# Designing a minibinder for a Corynebacterium PTS subunit IIA

The binder covers a patch of hydrophobic strands, bordered by loops and short helices with charged side chains, on the PTS sugar transporter subunit IIA from Corynebacterium. Every structure and binding effect described here is computed, not measured.

Target sequence: MIIHAPLSGTVTPLAQVPDPVFSAGMVGDGMAVTPPDDAETLHVVAPVSGRLVQVMPHAFAILTPEGPGILVHVGLDTVELEGRGFATHKAKGDQVAAGEEVITVTAGVVREAELSLVCPVVVMDAAGTAIARRADADAAIDSGELLFELS

Starting binder, 94 residues: SEERLMALQLIMALFIIELYSEYKKMGYDLELVDEEELEKYDKYDVDFDEDFLISVYLAEKDGKEYLILEGYDKEDKNFNTPEVEVYLEPIKRN

The predicted pose of the binder on its target:
Amino acid sequence: MIIHAPLSGTVTPLAQVPDPVFSAGMVGDGMAVTPPDDAETLHVVAPVSGRLVQVMPHAFAILTPEGPGILVHVGLDTVELEGRGFATHKAKGDQVAAGEEVITVTAGVVREAELSLVCPVVVMDAAGTAIARRADADAAIDSGELLFELS
Amino acid sequence: SEERLMALQLIMALFIIELYSEYKKMGYDLELVDEEELEKYDKYDVDFDEDFLISVYLAEKDGKEYLILEGYDKEDKNFNTPEVEVYLEPIKRN
Repeated sequence: MIIHAPLSGTVTPLAQVPDPVFSAGMVGDGMAVTPPDDAETLHVVAPVSGRLVQVMPHAFAILTPEGPGILVHVGLDTVELEGRGFATHKAKGDQVAAGEEVITVTAGVVREAELSLVCPVVVMDAAGTAIARRADADAAIDSGELLFELS
Repeated sequence: SEERLMALQLIMALFIIELYSEYKKMGYDLELVDEEELEKYDKYDVDFDEDFLISVYLAEKDGKEYLILEGYDKEDKNFNTPEVEVYLEPIKRN
């Protein structure tokens, strides 16, 4: 099962995300994408097809038909913004296809708050997830390209 | 169902991320308590129903430790906001 990049930017290994919740694996394994420093608007899309079990202004989670869950968090500590700079286009319970836009971000709002825009993408799987392939660290990646693949 | 349990775990993960951010902003260091270490905290008589999925955290600030428990009803069809209990007195690990 391929997990697609939910936005364009630079591939960031999860261990390099400056937040122990992600870098220490407290949630799960995965990869992150860091958008360009000069991006004005971020279009955050579903990395997989499935059912949205939760949508927040700055985060969402998808349950896939295959069983694994995929969580996307937009930026770090972005809950502090209380939705400022974020617009949601989907709701809890919606079915989505990979590539459908879920969240639009006004990047300037997040940068003015001095918060990181790195976006972790994490897999949760009861069977114990094995990531078979990963996009190369520090490589440029476009939205919809392979970020990582589950075994 | 396995699908319902996975959905709840995803929702819990989202709230854990935000809980960590909120407590960090208030100056606490947070640590998730492993299942193997939960027995060290039995003395607090935590009264979550056995039908709850529970996450336990240690919060530390200024040399004091606090226990934070976050629980979700496994049978809640709407995946409502978690119940959170906070023990505000300093705790000591066994």

The binder lays its first helix across this patch. Each step makes swaps in the template, the best design so far, and is compared with it. Swapped residues always belong to the binder.

## 1. Positions 15 and 32

Phe15→Met with Leu32→Met leaves computed binding about the same. Phe15, in the first helix, rests against the target's Met56, while Met15 finds no steady partner. On the first strand, Met32 meets the target's Met26 more fully than leucine does. The loss and gain may offset each other, and the template stays.

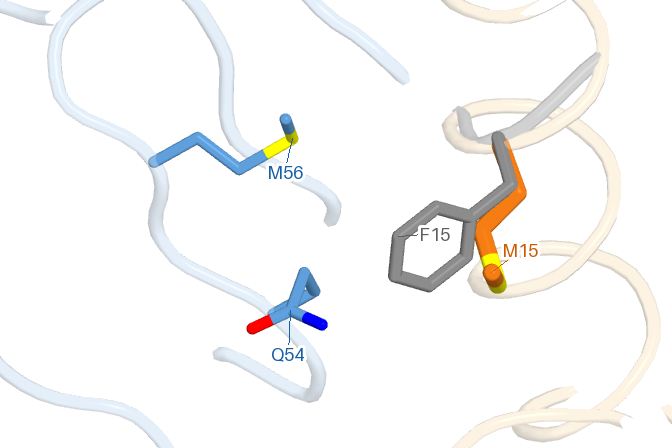
Phe15→Met near the target's Gln54 and Met56, with the old side chain gray, the new one orange and target residues blue. Here and below, any dashes link polar atoms that lie close in one sampled model; the discussion ignores those that don't recur across predictions.

## 2. Positions 9 and 72

Gln9→Met with Tyr72→Thr gives a better predicted binder. Gln9, in the first helix, only grazes the target's Met124, whereas the nonpolar Met9 settles against it, a plausible source of the gain. Position 72, on the fourth strand, has no steady target contact either way. Both swaps enter the template.

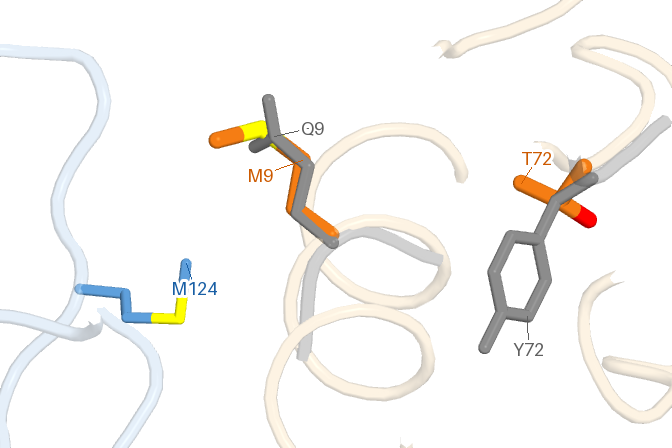
Gln9→Met and Tyr72→Thr, with the target's Met124.

## 3. Positions 10 and 21

With Leu10→Tyr and Ser21→His, computed binding goes down sharply. No reliable pose emerges, so only the old contacts offer clues. Leu10 fits among the target's Val53, Ala61, Leu63, Gly69 and Met124, while Ser21, farther along the helix, hydrogen-bonds to the target's Asp77. Either ring may be too bulky for its site.

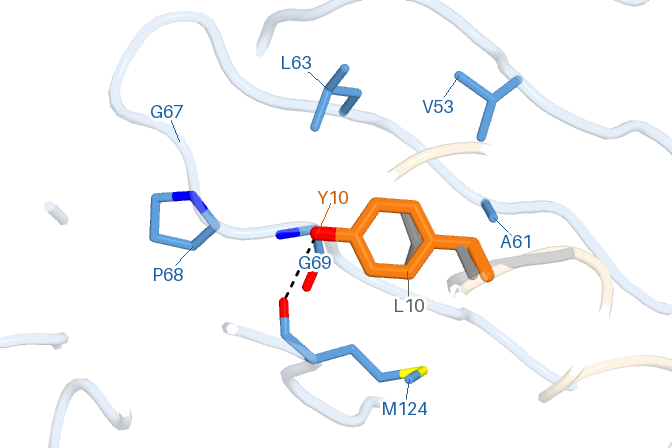
Leu10→Tyr among target residues including Val53, Ala61, Leu63 and Met124.

## 4. Positions 17 and 21

Ile17→Met with Ser21→Asp is expected to be a much weaker binder, and its placement is uncertain. The helix's Ile17 normally nestles against the target's Phe22, Val27, Leu71 and His73, where flexible methionine may fit less well. Aspartate would also replace the hydrogen-bond donor facing the target's Asp77 with a repelling charge.

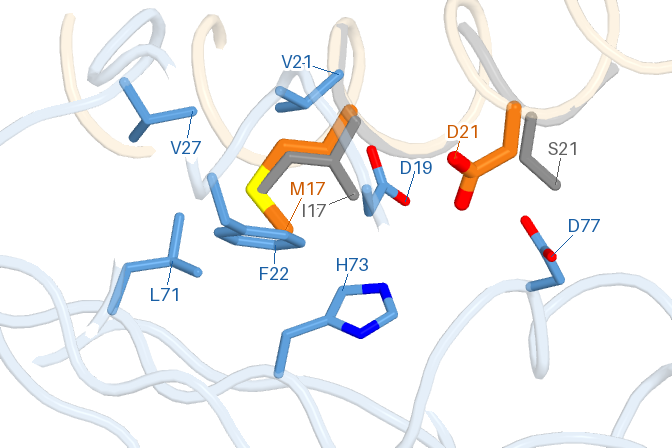
Ile17→Met and Ser21→Asp, with target residues including Phe22, Val27, Leu71, His73 and Asp77.

## 5. Positions 11 and 17

The predicted effect of Ile11→Leu with Ile17→Leu is negative. On the target, Leu11 keeps Gln54 but loses Val53, and Leu17 trades Val27 for Val21. The binder's Glu18 also loses its hydrogen bond to the target's His73. These helix swaps only move a side-chain branch, which suggests that shape matters as well as hydrophobicity.

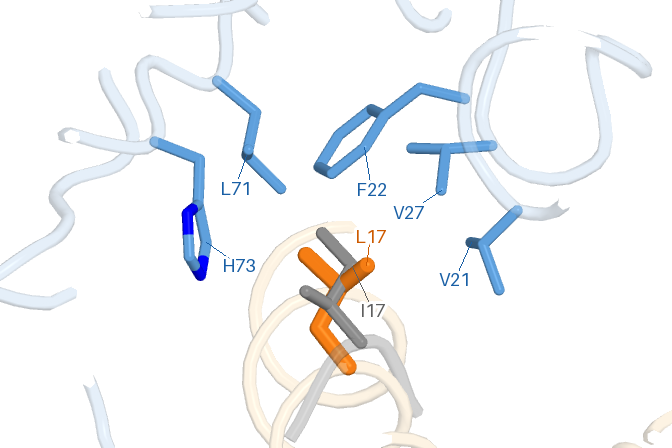
Ile17→Leu beside the target's Val21, Phe22, Val27, Leu71 and His73.

## 6. Positions 7 and 18

Ala7→Leu with Glu18→Ser makes a far poorer predicted binder that the model cannot place reliably. In the template's helix, Ala7 sits against the target's Val53, perhaps with no room for leucine. Glu18 hydrogen-bonds to the target's His58 and His73 and touches Met56 and Val79, partners that serine may be too short to reach.

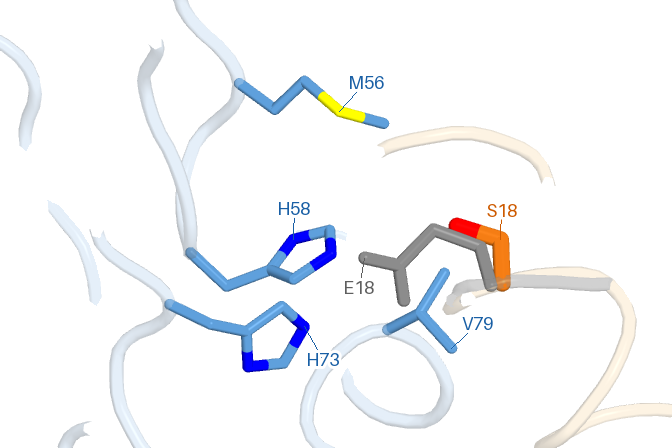
Glu18→Ser near the target's Met56, His58, His73 and Val79.

## 7. Positions 11 and 24

Ile11→Met and Lys24→His together send computed binding far down. Like leucine before it, Met11 holds the target's Gln54 but misses Val53. Late in the helix, Lys24 forms salt bridges with the target's Asp19 and Asp77. Shorter, mostly uncharged histidine makes no lasting contact, which probably contributes to the drop.

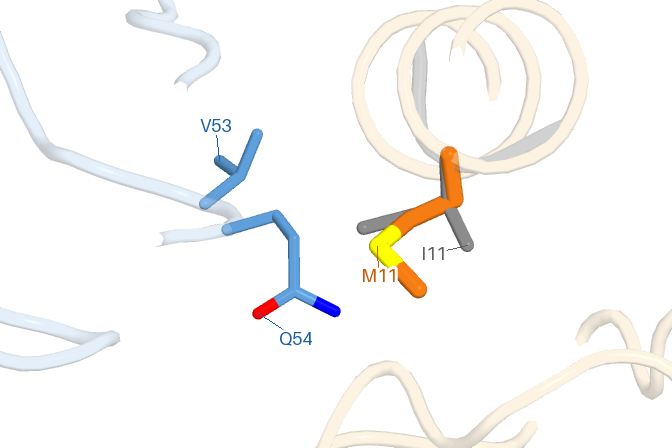
Ile11→Met beside the target's Val53 and Gln54.

## 8. Positions 14 and 25

Leu14→Ala with Lys25→Arg has a strongly negative predicted effect. In mid-helix, Leu14 fills the space by the target's Gln54, Met56, Ala61 and Leu71, a surface that alanine only skims. Arg25 keeps lysine's contact with the target's Glu80 and adds a salt bridge, so lost packing at position 14 is the likelier cause.

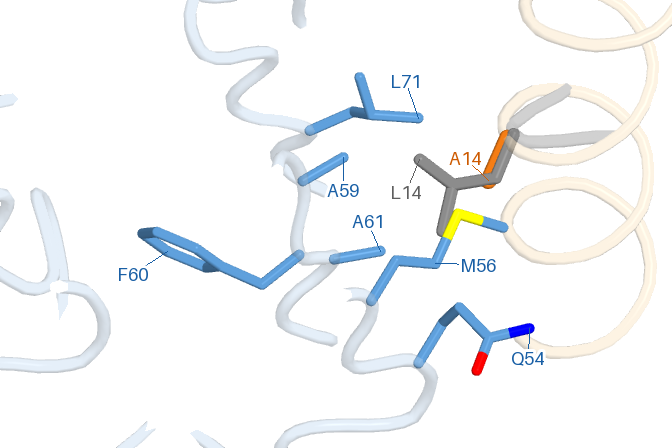
Leu14→Ala, with target residues including Gln54, Met56, Ala61 and Leu71.

## 9. Positions 9 and 18

Met9→Arg with Glu18→Asn is expected to be a much stronger binder. Arg9 only brushes the target's Met124 and Ala126. Asn18 keeps the His58 hydrogen bond and Val79 contact on the target, giving up His73 and Met56. Elsewhere, binder Ala13 reaches target Val27, and binder Asp49 forms a salt bridge with target Lys92.

The swapped residues' contacts do not explain the gain. Both swaps make the helix less negative, which may suit a site bordered by acidic residues. Both are carried forward.

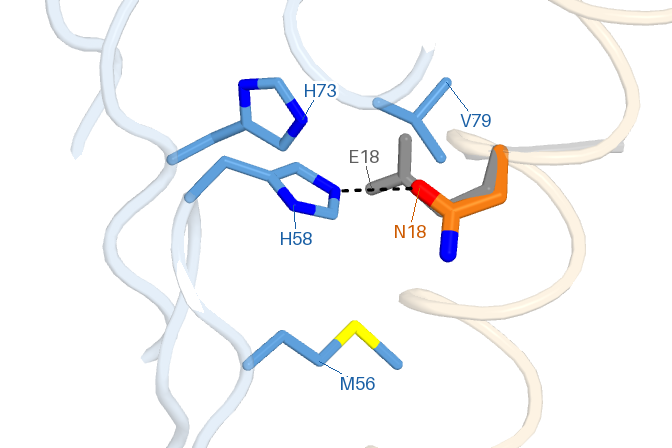
Glu18→Asn near the target's Met56, His58, His73 and Val79.

## 10. Positions 9 and 21

Computed binding goes down steeply with Arg9→Tyr and Ser21→Leu, and no dependable pose is found. Arg9 has little direct contact to lose, though its charge may matter. Leucine cannot reproduce serine's hydrogen bond to the target's Asp77 and may crowd this polar spot.

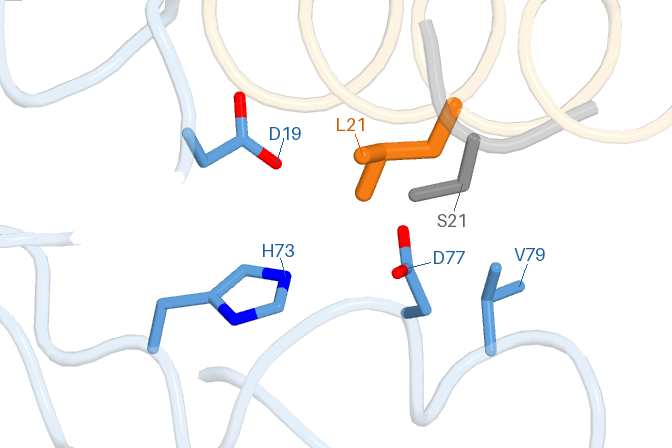
Ser21→Leu near the target's Asp19, His73, Asp77 and Val79.

## 11. Positions 21 and 48

Ser21→Asn with Phe48→Tyr yields a much poorer predicted binder. Asn21 still hydrogen-bonds to the target's Asp77 and also reaches Val79 and Glu80. In a binder loop, Tyr48 loses phenylalanine's light contact with the target's Gln54 and Met56, and the neighboring Asp49 and Asp51 lose their salt bridges to target Lys92. A larger residue at 21 may shift the binder, or the tyrosine may unsettle the loop.

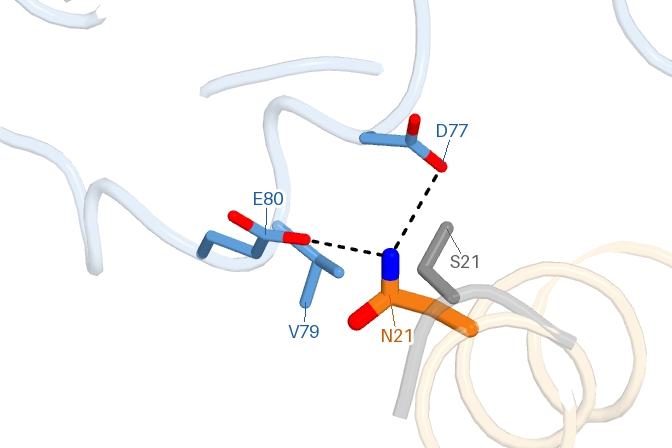
Ser21→Asn beside the target's Asp77, Val79 and Glu80.

## 12. Positions 41 and 84

The predicted effect of Tyr41→Lys with Val84→Asn is positive. Neither position, on the second strand and in a loop respectively, has a steady target contact before or after. Any benefit is presumably indirect: the binder's Ile11 regains contact with the target's Gln54, and the binder's Asp49 now hydrogen-bonds to it. Both swaps join the template.

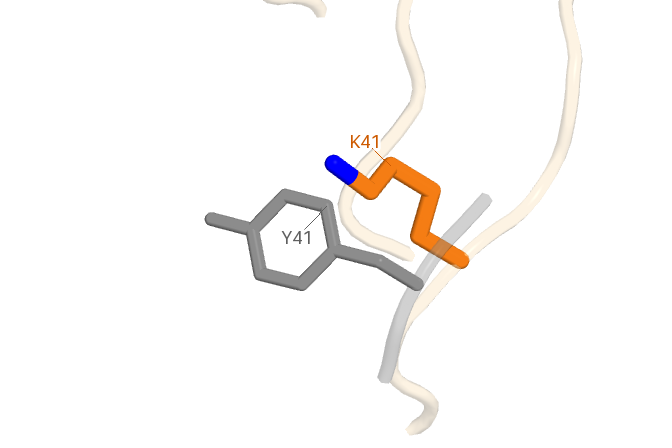
Tyr41→Lys, with no target residue close enough to be drawn.

## 13. Positions 31 and 50

Glu31→Arg with Glu50→Met leaves computed binding essentially unchanged. Position 31, on the first strand, does not engage the target with either charge. In the loop, Met50 lies along the target's Lys92 as glutamate does, suggesting that this contact needs no negative charge. The template is retained.

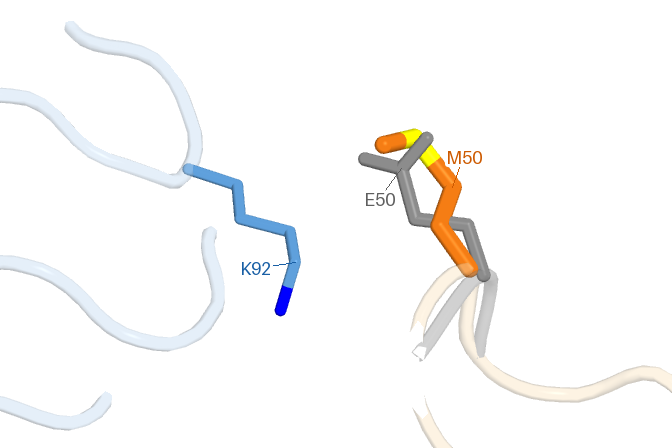
Glu50→Met beside the target's Lys92.

## 14. Positions 20 and 24

Tyr20→Glu with Lys24→Pro is expected to be a weaker binder. Tyr20 covers the target's Pro20, Val21 and Met26, whereas glutamate loses Pro20 and brings a like charge near Asp19. Proline gives up the salt bridges to the target's Asp19 and Asp77 and may distort the helix.

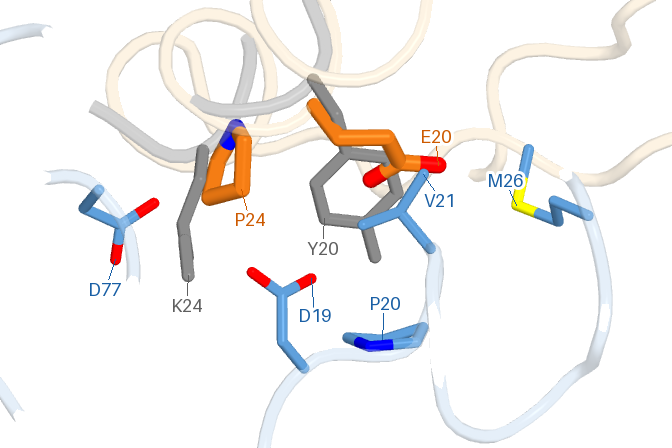
Tyr20→Glu and Lys24→Pro, with the target's Asp19, Pro20, Val21, Met26 and Asp77.

## 15. Positions 31 and 49

With Glu31→Asp and Asp49→Glu, computed binding goes down. Position 31 again has no steady partner. Asp49 links its loop to the target through a hydrogen bond to Gln54 and a salt bridge to Lys92, but the longer glutamate only grazes Lys92. Side-chain length seems to matter here even when charge is preserved.

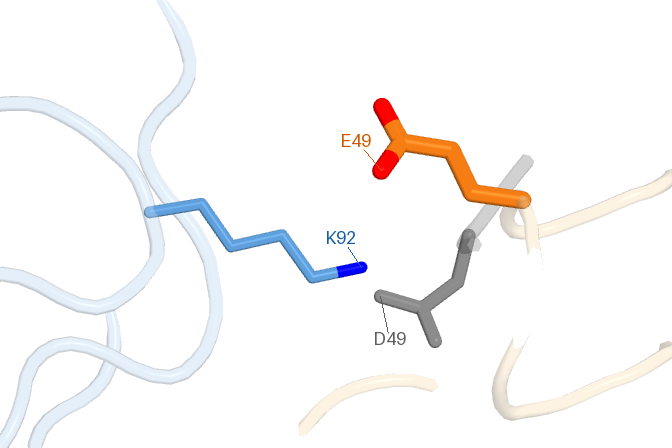
Asp49→Glu near the target's Lys92, with the old binder laid onto the new pose.

## 16. Positions 20 and 51

Tyr20→Val with Asp51→Trp produces a far poorer predicted binder. Valine retains the target's Val21 but no longer reaches Pro20 or Met26. In the loop, tryptophan forfeits the salt bridge to the target's Lys92 and finds no steady replacement. Either loss could account for the drop.

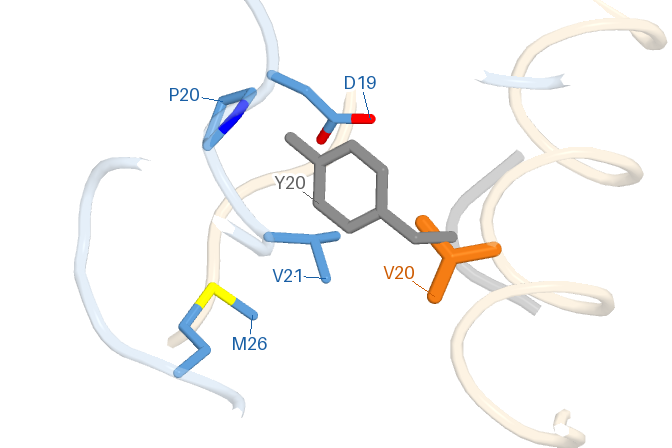
Tyr20→Val near the target's Asp19, Pro20, Val21 and Met26.

## What the predictions favor

The best design comes from step 12 and carries Gln9→Arg, Glu18→Asn, Tyr41→Lys, Tyr72→Thr and Val84→Asn. It is a far better predicted binder than the start, with a confidently modelled interface.

Final binder: SEERLMALRLIMALFIINLYSEYKKMGYDLELVDEEELEKKDKYDVDFDEDFLISVYLAEKDGKEYLILEGTDKEDKNFNTPENEVYLEPIKRN

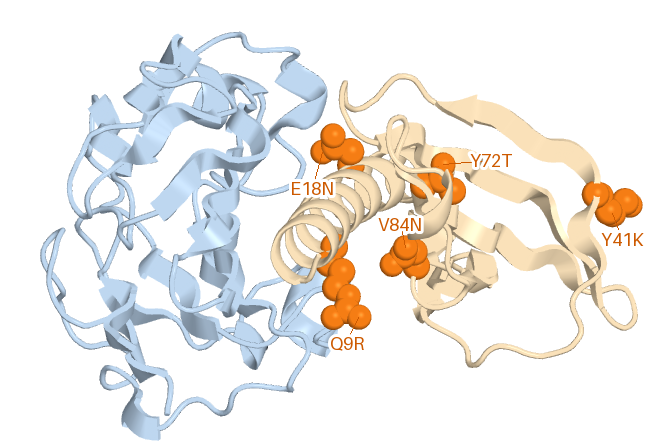
The final complex, with the target pale blue, the binder pale orange and side chains that differ from the start as orange spheres.

Because swaps come in pairs, preferences at single positions are inferences. The predictions favor a closely fitted hydrophobic helix face, with binder Met6, Ala7, Leu10, Ile11, Leu14 and Ile17 covering the target from Met124 and Val53 across to Leu71 and Phe22. A broad ring at binder position 20 suits the target's Pro20, Val21 and Met26.

Around this core, they favor binder Asn18 at target His58, a small hydrogen-bond donor such as Ser21 at target Asp77, and Lys24 between target Asp19 and Asp77. Arginine suits binder position 9, and short acidic side chains at 49 and 51 suit the target's Lys92.

The predictions argue against extra bulk at binder positions 7, 10 and 21, shrinking 14 or 20, reshaping the isoleucines at 11 and 17, removing the charge at 24, and placing acidic side chains near the target's Asp19 and Asp77.